A protein surface of helices and loops, where charged, polar and greasy side chains lie close together, poses a chemical problem: a binder must cover the nonpolar parts while giving new partners to the polar groups it takes out of water. Here that surface belongs to a NadR/Ttd14 AAA domain-containing protein from an Acidiferrobacteraceae bacterium, and the binder is a nanobody. All structures and binding outcomes are computed, and none has been checked by experiment.

Target sequence: MSPQHSNAQDLEPKKRIVLTGSECTGKTRLVQALAEHFGCPCSQEAARAYLDKKGAPLNRQDIEPIARQQIALEDTAASQPGSLVIHDTDLLSTMIYAQHYYHYCPDWIIETAQSRARGLYLLCDSDLPWIPDGLQRDQGLHHQRSQIQALFVTVLRKTGQHWLTIGGLGQVRTLSAIATIENFLDSAISTHSNIDSQSRDN

Starting nanobody: EVQLQASGGGLVQPGGSLRLSCAASGISIRISFTSWYRQAPGKQREVVATITGKGRTGYQDSVEGRFTISRDMAKNTVYLQMNSLKPEDTAVYFCNAVDLKYGMPQYWGQGTQVTVSS

The predicted pose of the binder on its target:
């Protein structure tokens, strides 16, 4: 496209959808299915690729490289043409997991995650099958996932983000997410003049 | 030890103004979410206003345009300027902070009473 017309595309910010929350089965496949349905670019989660390349458990020193890779993946997807982008997580997730696992997060990640956060957040519920063998340990695992989910809710509320929980599995979850995104896109069009009052914690 | 010291409440007539202060120690408001909540008699505590470490603000619908949350980084203090007060604003007001640096614990200040009546 010619440089003379790039300013028209910059008058309205690209719509942004983020799938996030505690770990859930098939989130990556869901992001890809949504991007295909809406015909838009998407980004992948940086932490998985980083872990695979490292080949060892993550530690506190991995927070910053993962955050930089997450930013790069988000920016690459957002730079592509179109009016919508869908992210498999964003920098808020990096901050939240750092807090949960290490009780620490570098200042620049805290600041950058907040400044980048916008759009619609779809929180996936965790799904973990019950294992009879680990009854007591399974109850502890559900408690940990509740703690992580509470951190996501706190952050999304306090930063004034639009967010909704998406439940279910497979096709049901995909259809639910599509409907939710369509309602968000329709509401943003019909209530565009009211958007600047949506930074409230409610 | 983290402490949030709220002050500035009082009795005021409808249409009047009050300014609440929340002085924080042991926690940095620059890298925290800080908020004002209120609780009217017989009601649940509700968020009134929030300010992020980046200075982004949010307000409950019923107070938007009348209340302003702000901060003074040098004094590590958060304020709530309350204008055009109405009887339904009568409540105990609490400040709250979420520490974004060290694991996201929440801290609460003691309440300060705001009463709006003629």
């Amino acid at each position: 496209m010619s440089p003379q017309h790039s300013n028209a595309q910059d008058l309205e910010p690209k719509k942004r959808i983020v799938l996030t929350g505690s770990e859930c089965t098939g989130k990556t496949r869901l992001v890809q299915a949504l991007a295909e349905h809406f015909g838009c670019p998407c980004s992948q989660e940086a932490a998985r690729a980083y872990l695979d390349k490292k080949g060892a458990p993550l530690n506190r020193q991995d927070i910053e490289p993962i955050a930089r890779q997450q930013i790069a993946l988000e920016d690459t997807a957002a730079s592509q043409p179109g009016s919508l982008v869908i992210h498999d997580t964003d920098l808020l997730s990096t901050m939240i997991y750092a807090q949960h696992y290490y009780h620490y997060c570098p200042d620049w990640i805290i600041e950058t995650a907040q400044s980048r956060a916008r759009g619609l957040y779809l929180l996936c519920d965790s799904d973990l099958p019950w294992i009879p063998d680990g009854l007591q340990r399974d109850q502890g695992l559900h408690h940990q996932r509740s703690q992580i989910q509470a951190l996501f809710v706190t952050v999304l509320r306090k930063t004034g983000q639009h967010w909704l929980t998406i439940g279910g599995l497979g096709q049901v979850r995909t259809l639910s997410a599509i409907a939710t995104i369509e309602n968000f896109l329709d509401s943003a069009i019909s209530t565009h003049s009211n958007i600047d009052s949506q930074s409230r914690d409610n | 030890e983290v402490q949030l010291q709220a002050s500035g409440g009082g009795l005021v007539q409808p249409g009047g103004s009050l300014r609440l202060s929340c002085a924080a120690s042991g926690i940095s408001i620059r890298i925290s979410f800080t908020s004002w909540y209120r609780q009217a008699p017989g009601k649940q505590r509700e968020v009134v206003a929030t300010i992020t470490g980046k200075g982004r603000t949010g307000y409950q619908d019923s107070v938007e345009g009348r209340f302003t949350i702000s901060r003074d980084m040098a004094k590590n203090t958060v304020y709530l300027q309350m204008n055009s007060l109405k009887p339904e604003d009568t409540a105990v007001y609490f400040c709250n902070a979420v520490d974004l640096k060290y694991g996201m614990p929440q801290y609460w200040g003691q309440g300060t009473q705001v009463t709006v009546s003629s």

Numbering is sequential along each chain and follows no antibody scheme. Each round makes substitutions in the template, the best nanobody so far, and is compared with it.

## Round 1

What does F33E+Y59Q do to the starting design?

Predicted binding is sharply reduced. Binder F33, in CDR1, rests against target Q114, V155, K158 and T159, while Y59, in CDR2, only grazes target R200. The variant cannot be placed reliably. Putting a charge where a ring was packed is the likelier cause, though the substitutions are not separated here.

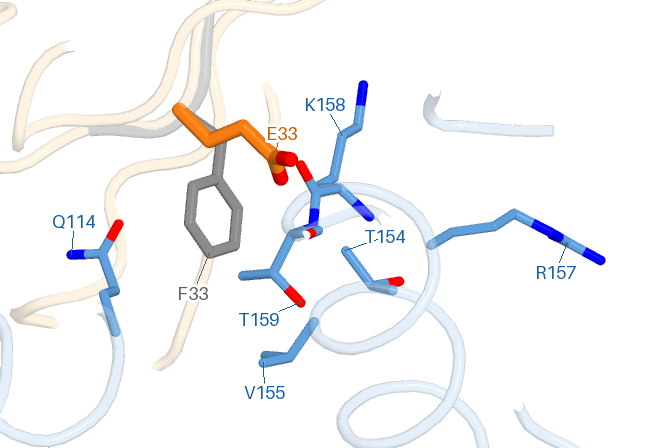
F33E is laid onto the template's pose, with the old side chain gray, the new one orange and target residues, including Q114, V155, K158 and T159, blue. These views use one predicted model apiece and draw its polar contacts as dashes; the discussion ignores those that don't recur across predictions.

## Round 2

How does T57Y, in CDR2, fare?

It greatly reduces predicted binding. Binder T57 has no lasting contact with the target, and the variant has no dependable pose, so the contacts do not explain the loss.

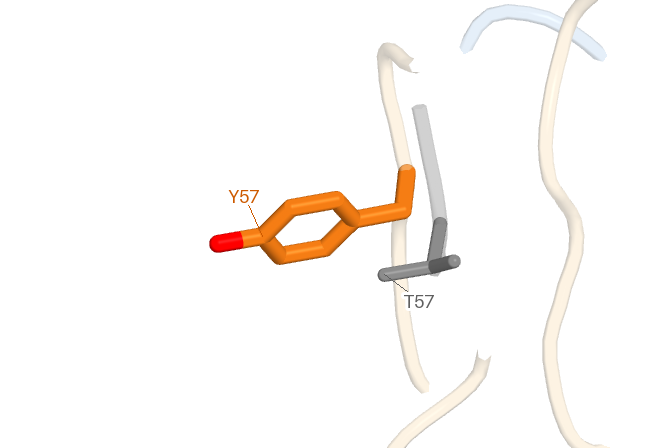
T57Y is shown with no target residue close enough to draw.

## Round 3

What follows from G53L+L100H?

Predicted binding is much reduced. Binder G53, in CDR2, brushes target Q114. L100, in CDR3, leans on target I110 and hydrogen-bonds through its backbone to target Q99. The variant's placement is uncertain, and either crowding at 53 or added polarity at 100 could be responsible.

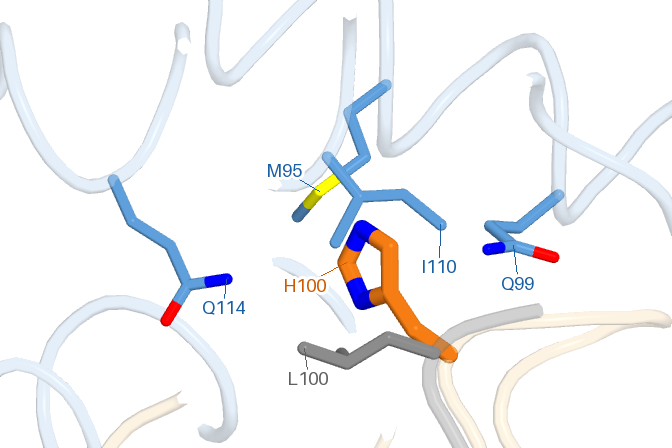
L100H is overlaid on the template's pose near target M95, Q99, I110 and Q114.

## Round 4

What happens with L100Y alone?

The result is a large reduction in predicted binding, with no trustworthy pose. Tyrosine has the same backbone to offer target Q99, so the side chain is suspect: a rigid ring may not fit where leucine meets target I110.

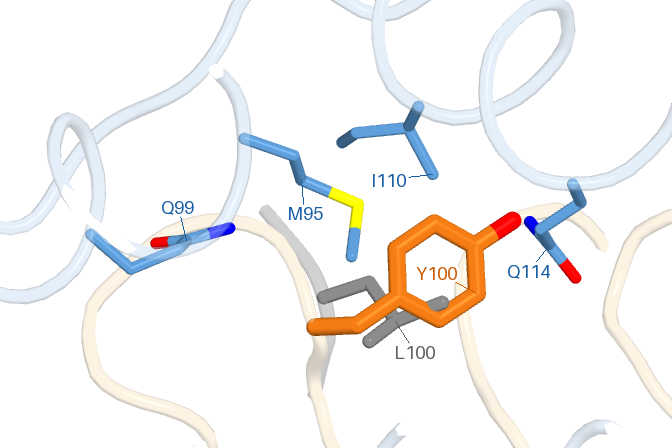
L100Y is overlaid on the template's pose near target M95, Q99, I110 and Q114.

## Round 5

How does the template respond to Y102I, in CDR3?

Predicted binding is strongly reduced. Binder Y102 lies against target Y104, whereas the variant has no reliable placement. A branched aliphatic group may be a poor replacement for one ring meeting another.

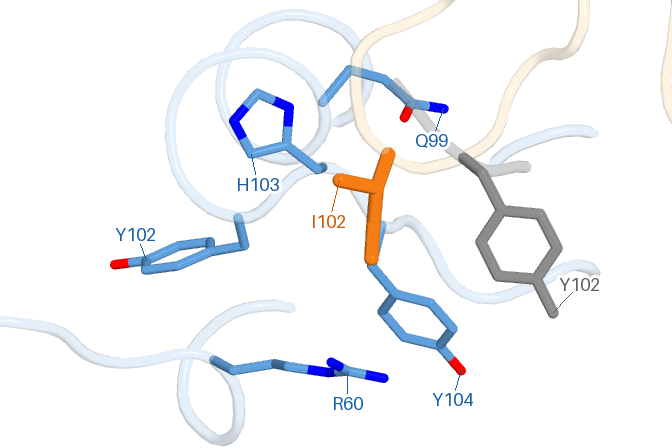
Y102I is laid onto the template's pose beside target Q99, H103 and Y104.

## Round 6

What is the effect of Y59F?

Predicted binding is essentially unchanged, and the template stays. Removing the hydroxyl ends a faint contact with target R200, while elsewhere binder R30 gains a salt bridge to target D107. The hydroxyl appears dispensable.

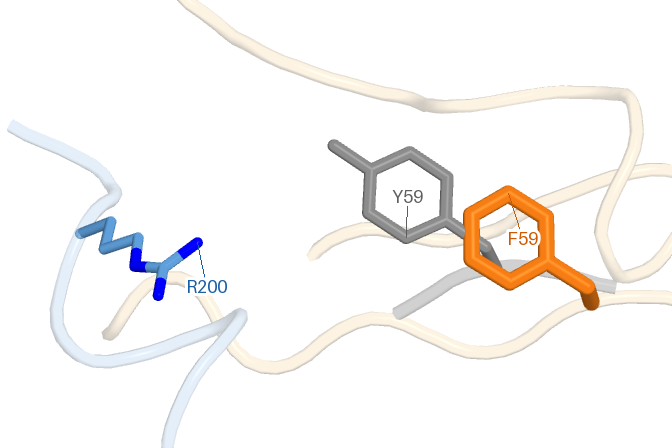
Y59F is shown with target R200.

## Round 7

What comes of G53Q?

Predicted binding is heavily reduced. Binder G53 sits just within reach of target Q114, and the variant finds no convincing pose. Together with round 3, this suggests little room for a side chain, or a backbone shape that needs glycine.

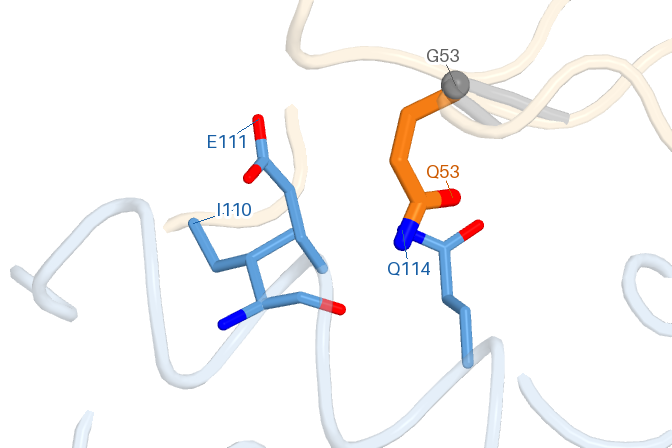
G53Q is overlaid on the template's pose near target I110, E111 and Q114.

## Round 8

Where does T52G, in CDR2, leave the design?

Predicted binding is about the same, so the substitution is not kept. Threonine skims target Q114, K158 and T159, and glycine only Q114. Binder K54 meanwhile trades contact with target E111 for S115. The threonine seems to contribute little in this template.

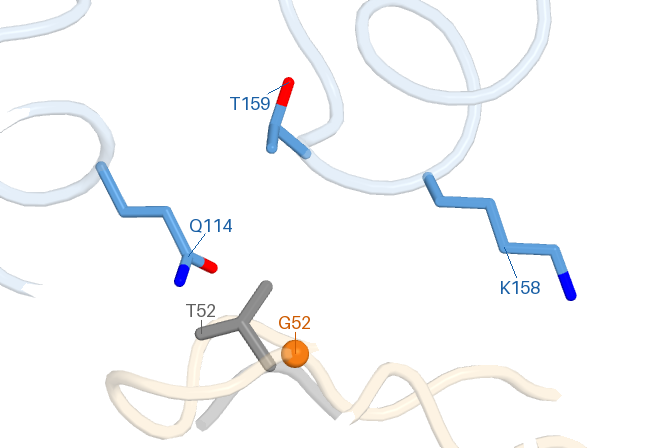
T52G is shown with target Q114, K158 and T159.

## Round 9

How does T57Q+Y102F compare with the template?

Predicted binding is reduced. Binder T57 has no steady partner, Y102 meets target Y104, and the variant's contacts are uncertain. The loss is milder than with Y102I, which would fit some value in keeping a ring, but neither substitution is isolated.

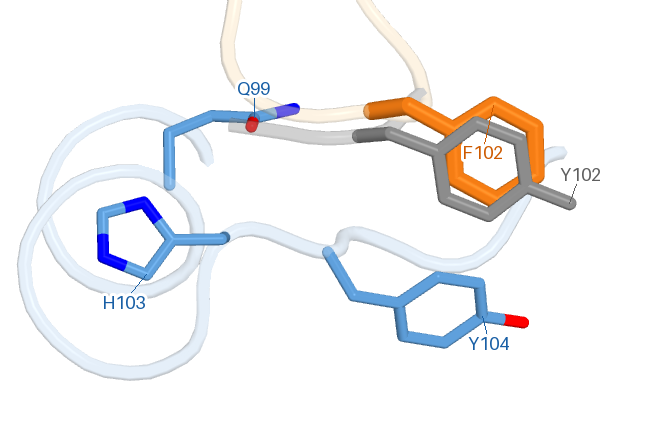
Y102F is shown with target Q99, H103 and Y104.

## Round 10

What does G58D+G103V bring?

It brings a steep reduction in predicted binding and no credible pose. Binder G58, in CDR2, has no stable contact, while the backbone of G103, in CDR3, hydrogen-bonds to target Q99. Valine might distort that close approach, although the new aspartate could also be at fault.

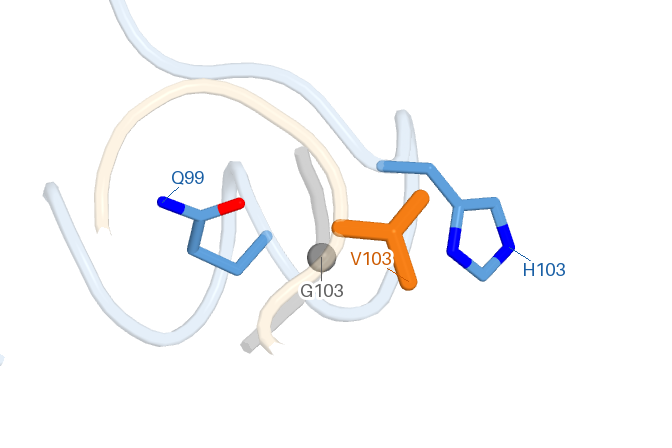
G103V is laid onto the template's pose beside target Q99 and H103.

## Round 11

What happens with F33D+L100H?

Predicted binding is greatly reduced, and the variant cannot be positioned with confidence. The ring against target V155 and the leucine against target I110 both give way to more polar groups. As in rounds 1 and 3, lost nonpolar packing is plausible, but the blame cannot be divided.

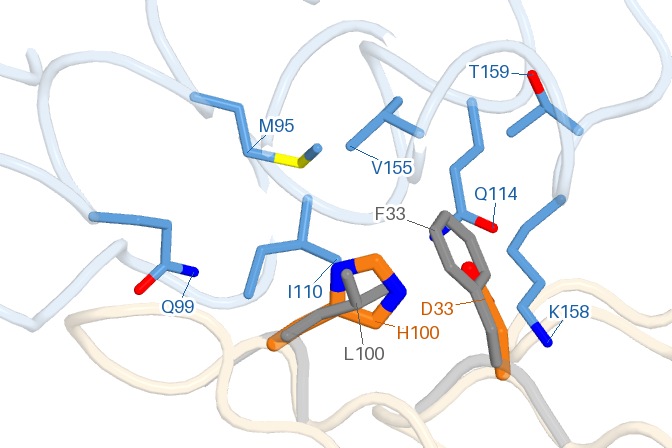
F33D+L100H is overlaid on the template's pose with target Q99, I110, V155 and K158.

## Round 12

How does G58N fare?

Predicted binding is improved, and this variant becomes the template. Where glycine had no steady contact, asparagine hydrogen-bonds to the backbone of target K158, and binder I31 also settles against target I110. A short, neutral amide seems well suited to reaching that backbone. Round 10 does not show whether aspartate alone would be tolerated.

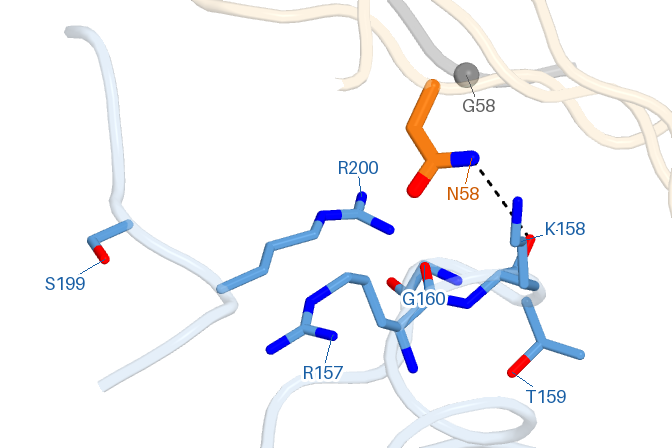
G58N is shown with target R157, K158, T159 and G160.

## Round 13

What does R30K, in CDR1, do?

It reduces predicted binding. In this template, binder R30 forms salt bridges with target D107 and E111, whereas lysine hardly reaches E111. Binder I31 also loses its packing, and N58 its hydrogen bond. Since the charge is conserved, arginine's reach and broad guanidinium group probably make the difference.

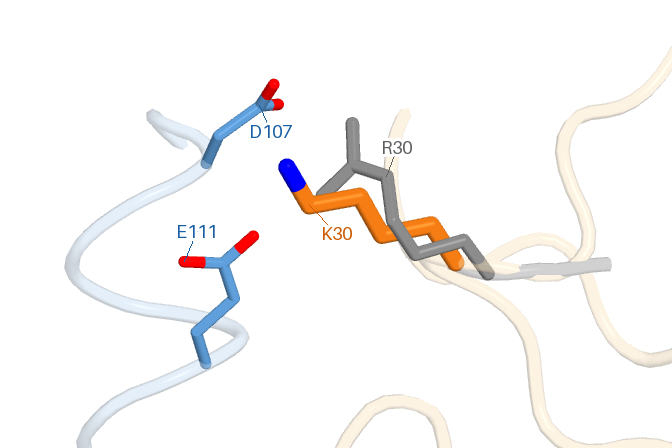
R30K is shown with target D107 and E111.

## Round 14

What is the result of K54V, in CDR2?

Predicted binding is greatly improved, and K54V joins G58N in the template. Lysine lay against target Q114, while valine meets both E111 and Q114. The backbone of binder G53 now hydrogen-bonds to target Q114, and binder R56 to the backbone of target S115 and A117. A compact, uncharged side chain may let the whole loop sit closer.

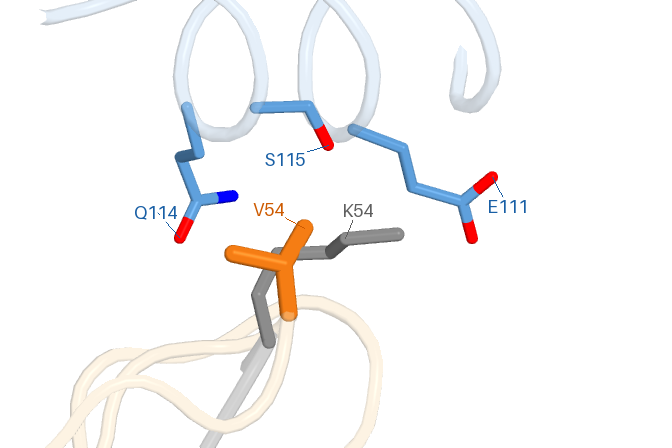
K54V is shown with target E111, Q114 and S115.

## Round 15

How does the template take F33H+M104G?

Predicted binding is severely reduced. Binder F33 covers target V155, K158 and T159, and M104, in CDR3, lies along target Q99, L151 and V155. The variant has no secure pose. A more polar ring and a deleted side chain could each weaken this packing.

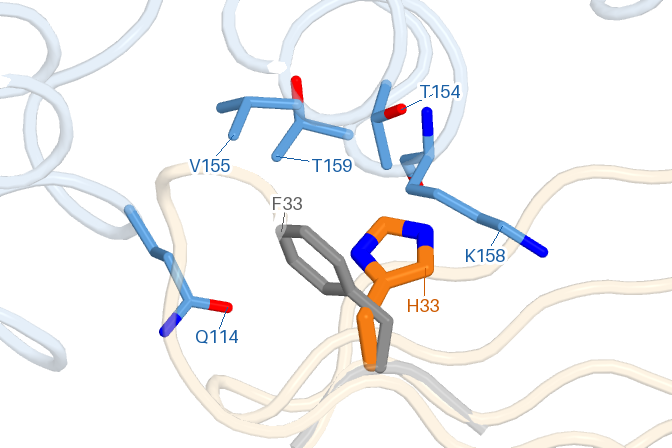
F33H is laid onto the template's pose near target V155, K158 and T159.

## Round 16

What follows from I31Y+V98I?

Predicted binding is improved, and both substitutions enter the template. In CDR1, binder I31 only grazed target D107 and E111, but tyrosine spreads across D107, I110 and E111 and hydrogen-bonds to E111. In CDR3, binder V98 brushed target K158, and isoleucine brushes T154 as well. Binder K101 loses its packing against target D107 but keeps the salt bridge. Tyrosine's ring and hydroxyl suit such a mixed patch, though its share of the gain is not isolated.

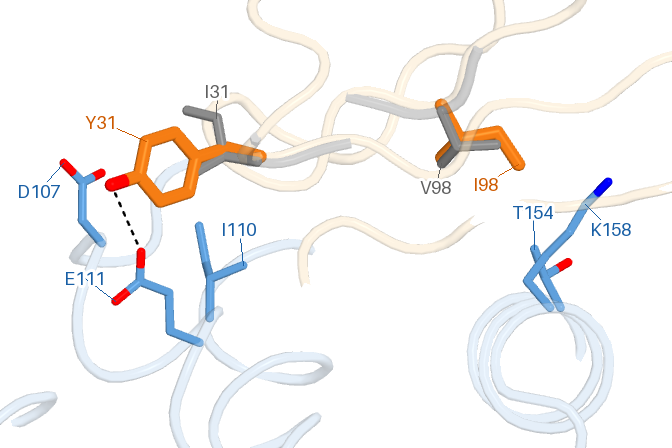
I31Y+V98I is shown with target D107, I110, E111, T154 and K158.

## Round 17

What does Y59R change?

Predicted binding is effectively unchanged, and the template stands. Tyrosine lightly touches target D201, and arginine forms no lasting contact despite its complementary charge. As with Y59F, the position appears peripheral.

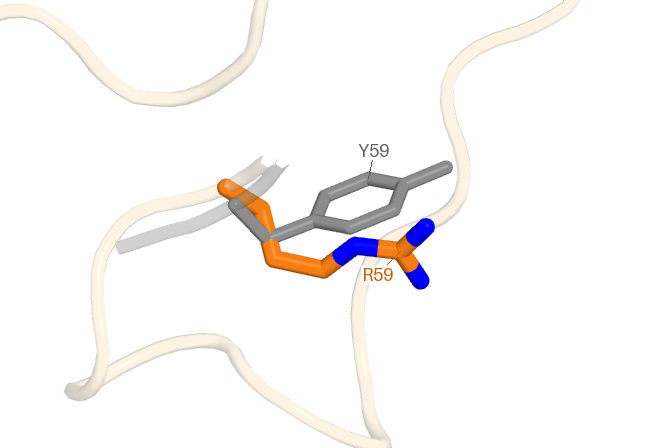
Y59R is shown with no target residue close enough to draw.

## What the predictions favor

The best design carries I31Y+K54V+G58N+V98I. Its predicted binding is greatly improved over the start, and its interface is modelled with confidence.

Final nanobody: EVQLQASGGGLVQPGGSLRLSCAASGISIRYSFTSWYRQAPGKQREVVATITGVGRTNYQDSVEGRFTISRDMAKNTVYLQMNSLKPEDTAVYFCNAIDLKYGMPQYWGQGTQVTVSS

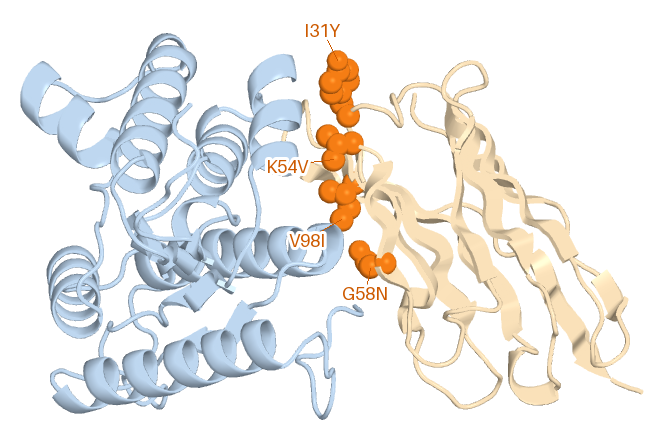
The final complex shows the target in pale blue and the binder in pale orange, with side chains that differ from the start as orange spheres.

The predictions favor a nonpolar core on the binder: F33 and M104 around target V155, L100 against target I110, and an aromatic residue at 102, preferably tyrosine, against target Y104. Polar contacts surround it. Binder S35 and Y37 hydrogen-bond to target K158, the backbones of binder L100 and G103 engage target Q99, and binder K101 pairs with target D107 and the backbone of C105.

In the binder's CDR2, they favor glycine at 53, a compact valine at 54 and an amide at 58, with R56 and N58 reaching the target's backbone. In CDR1, tyrosine at 31, tested only alongside I98, fits the patch around target E111. Arginine is preferred to lysine at 30, although its salt bridges are not among the final modelled contacts.

Binder positions 52 and 59 tolerate the single substitutions tried. The predictions disfavor bulk at 53, tyrosine at 57 or 100, and isoleucine at 102. With less certainty, because the substitutions come in pairs, they also argue against polar or acidic residues at 33, histidine at 100, valine at 103 and removing the side chain at 104.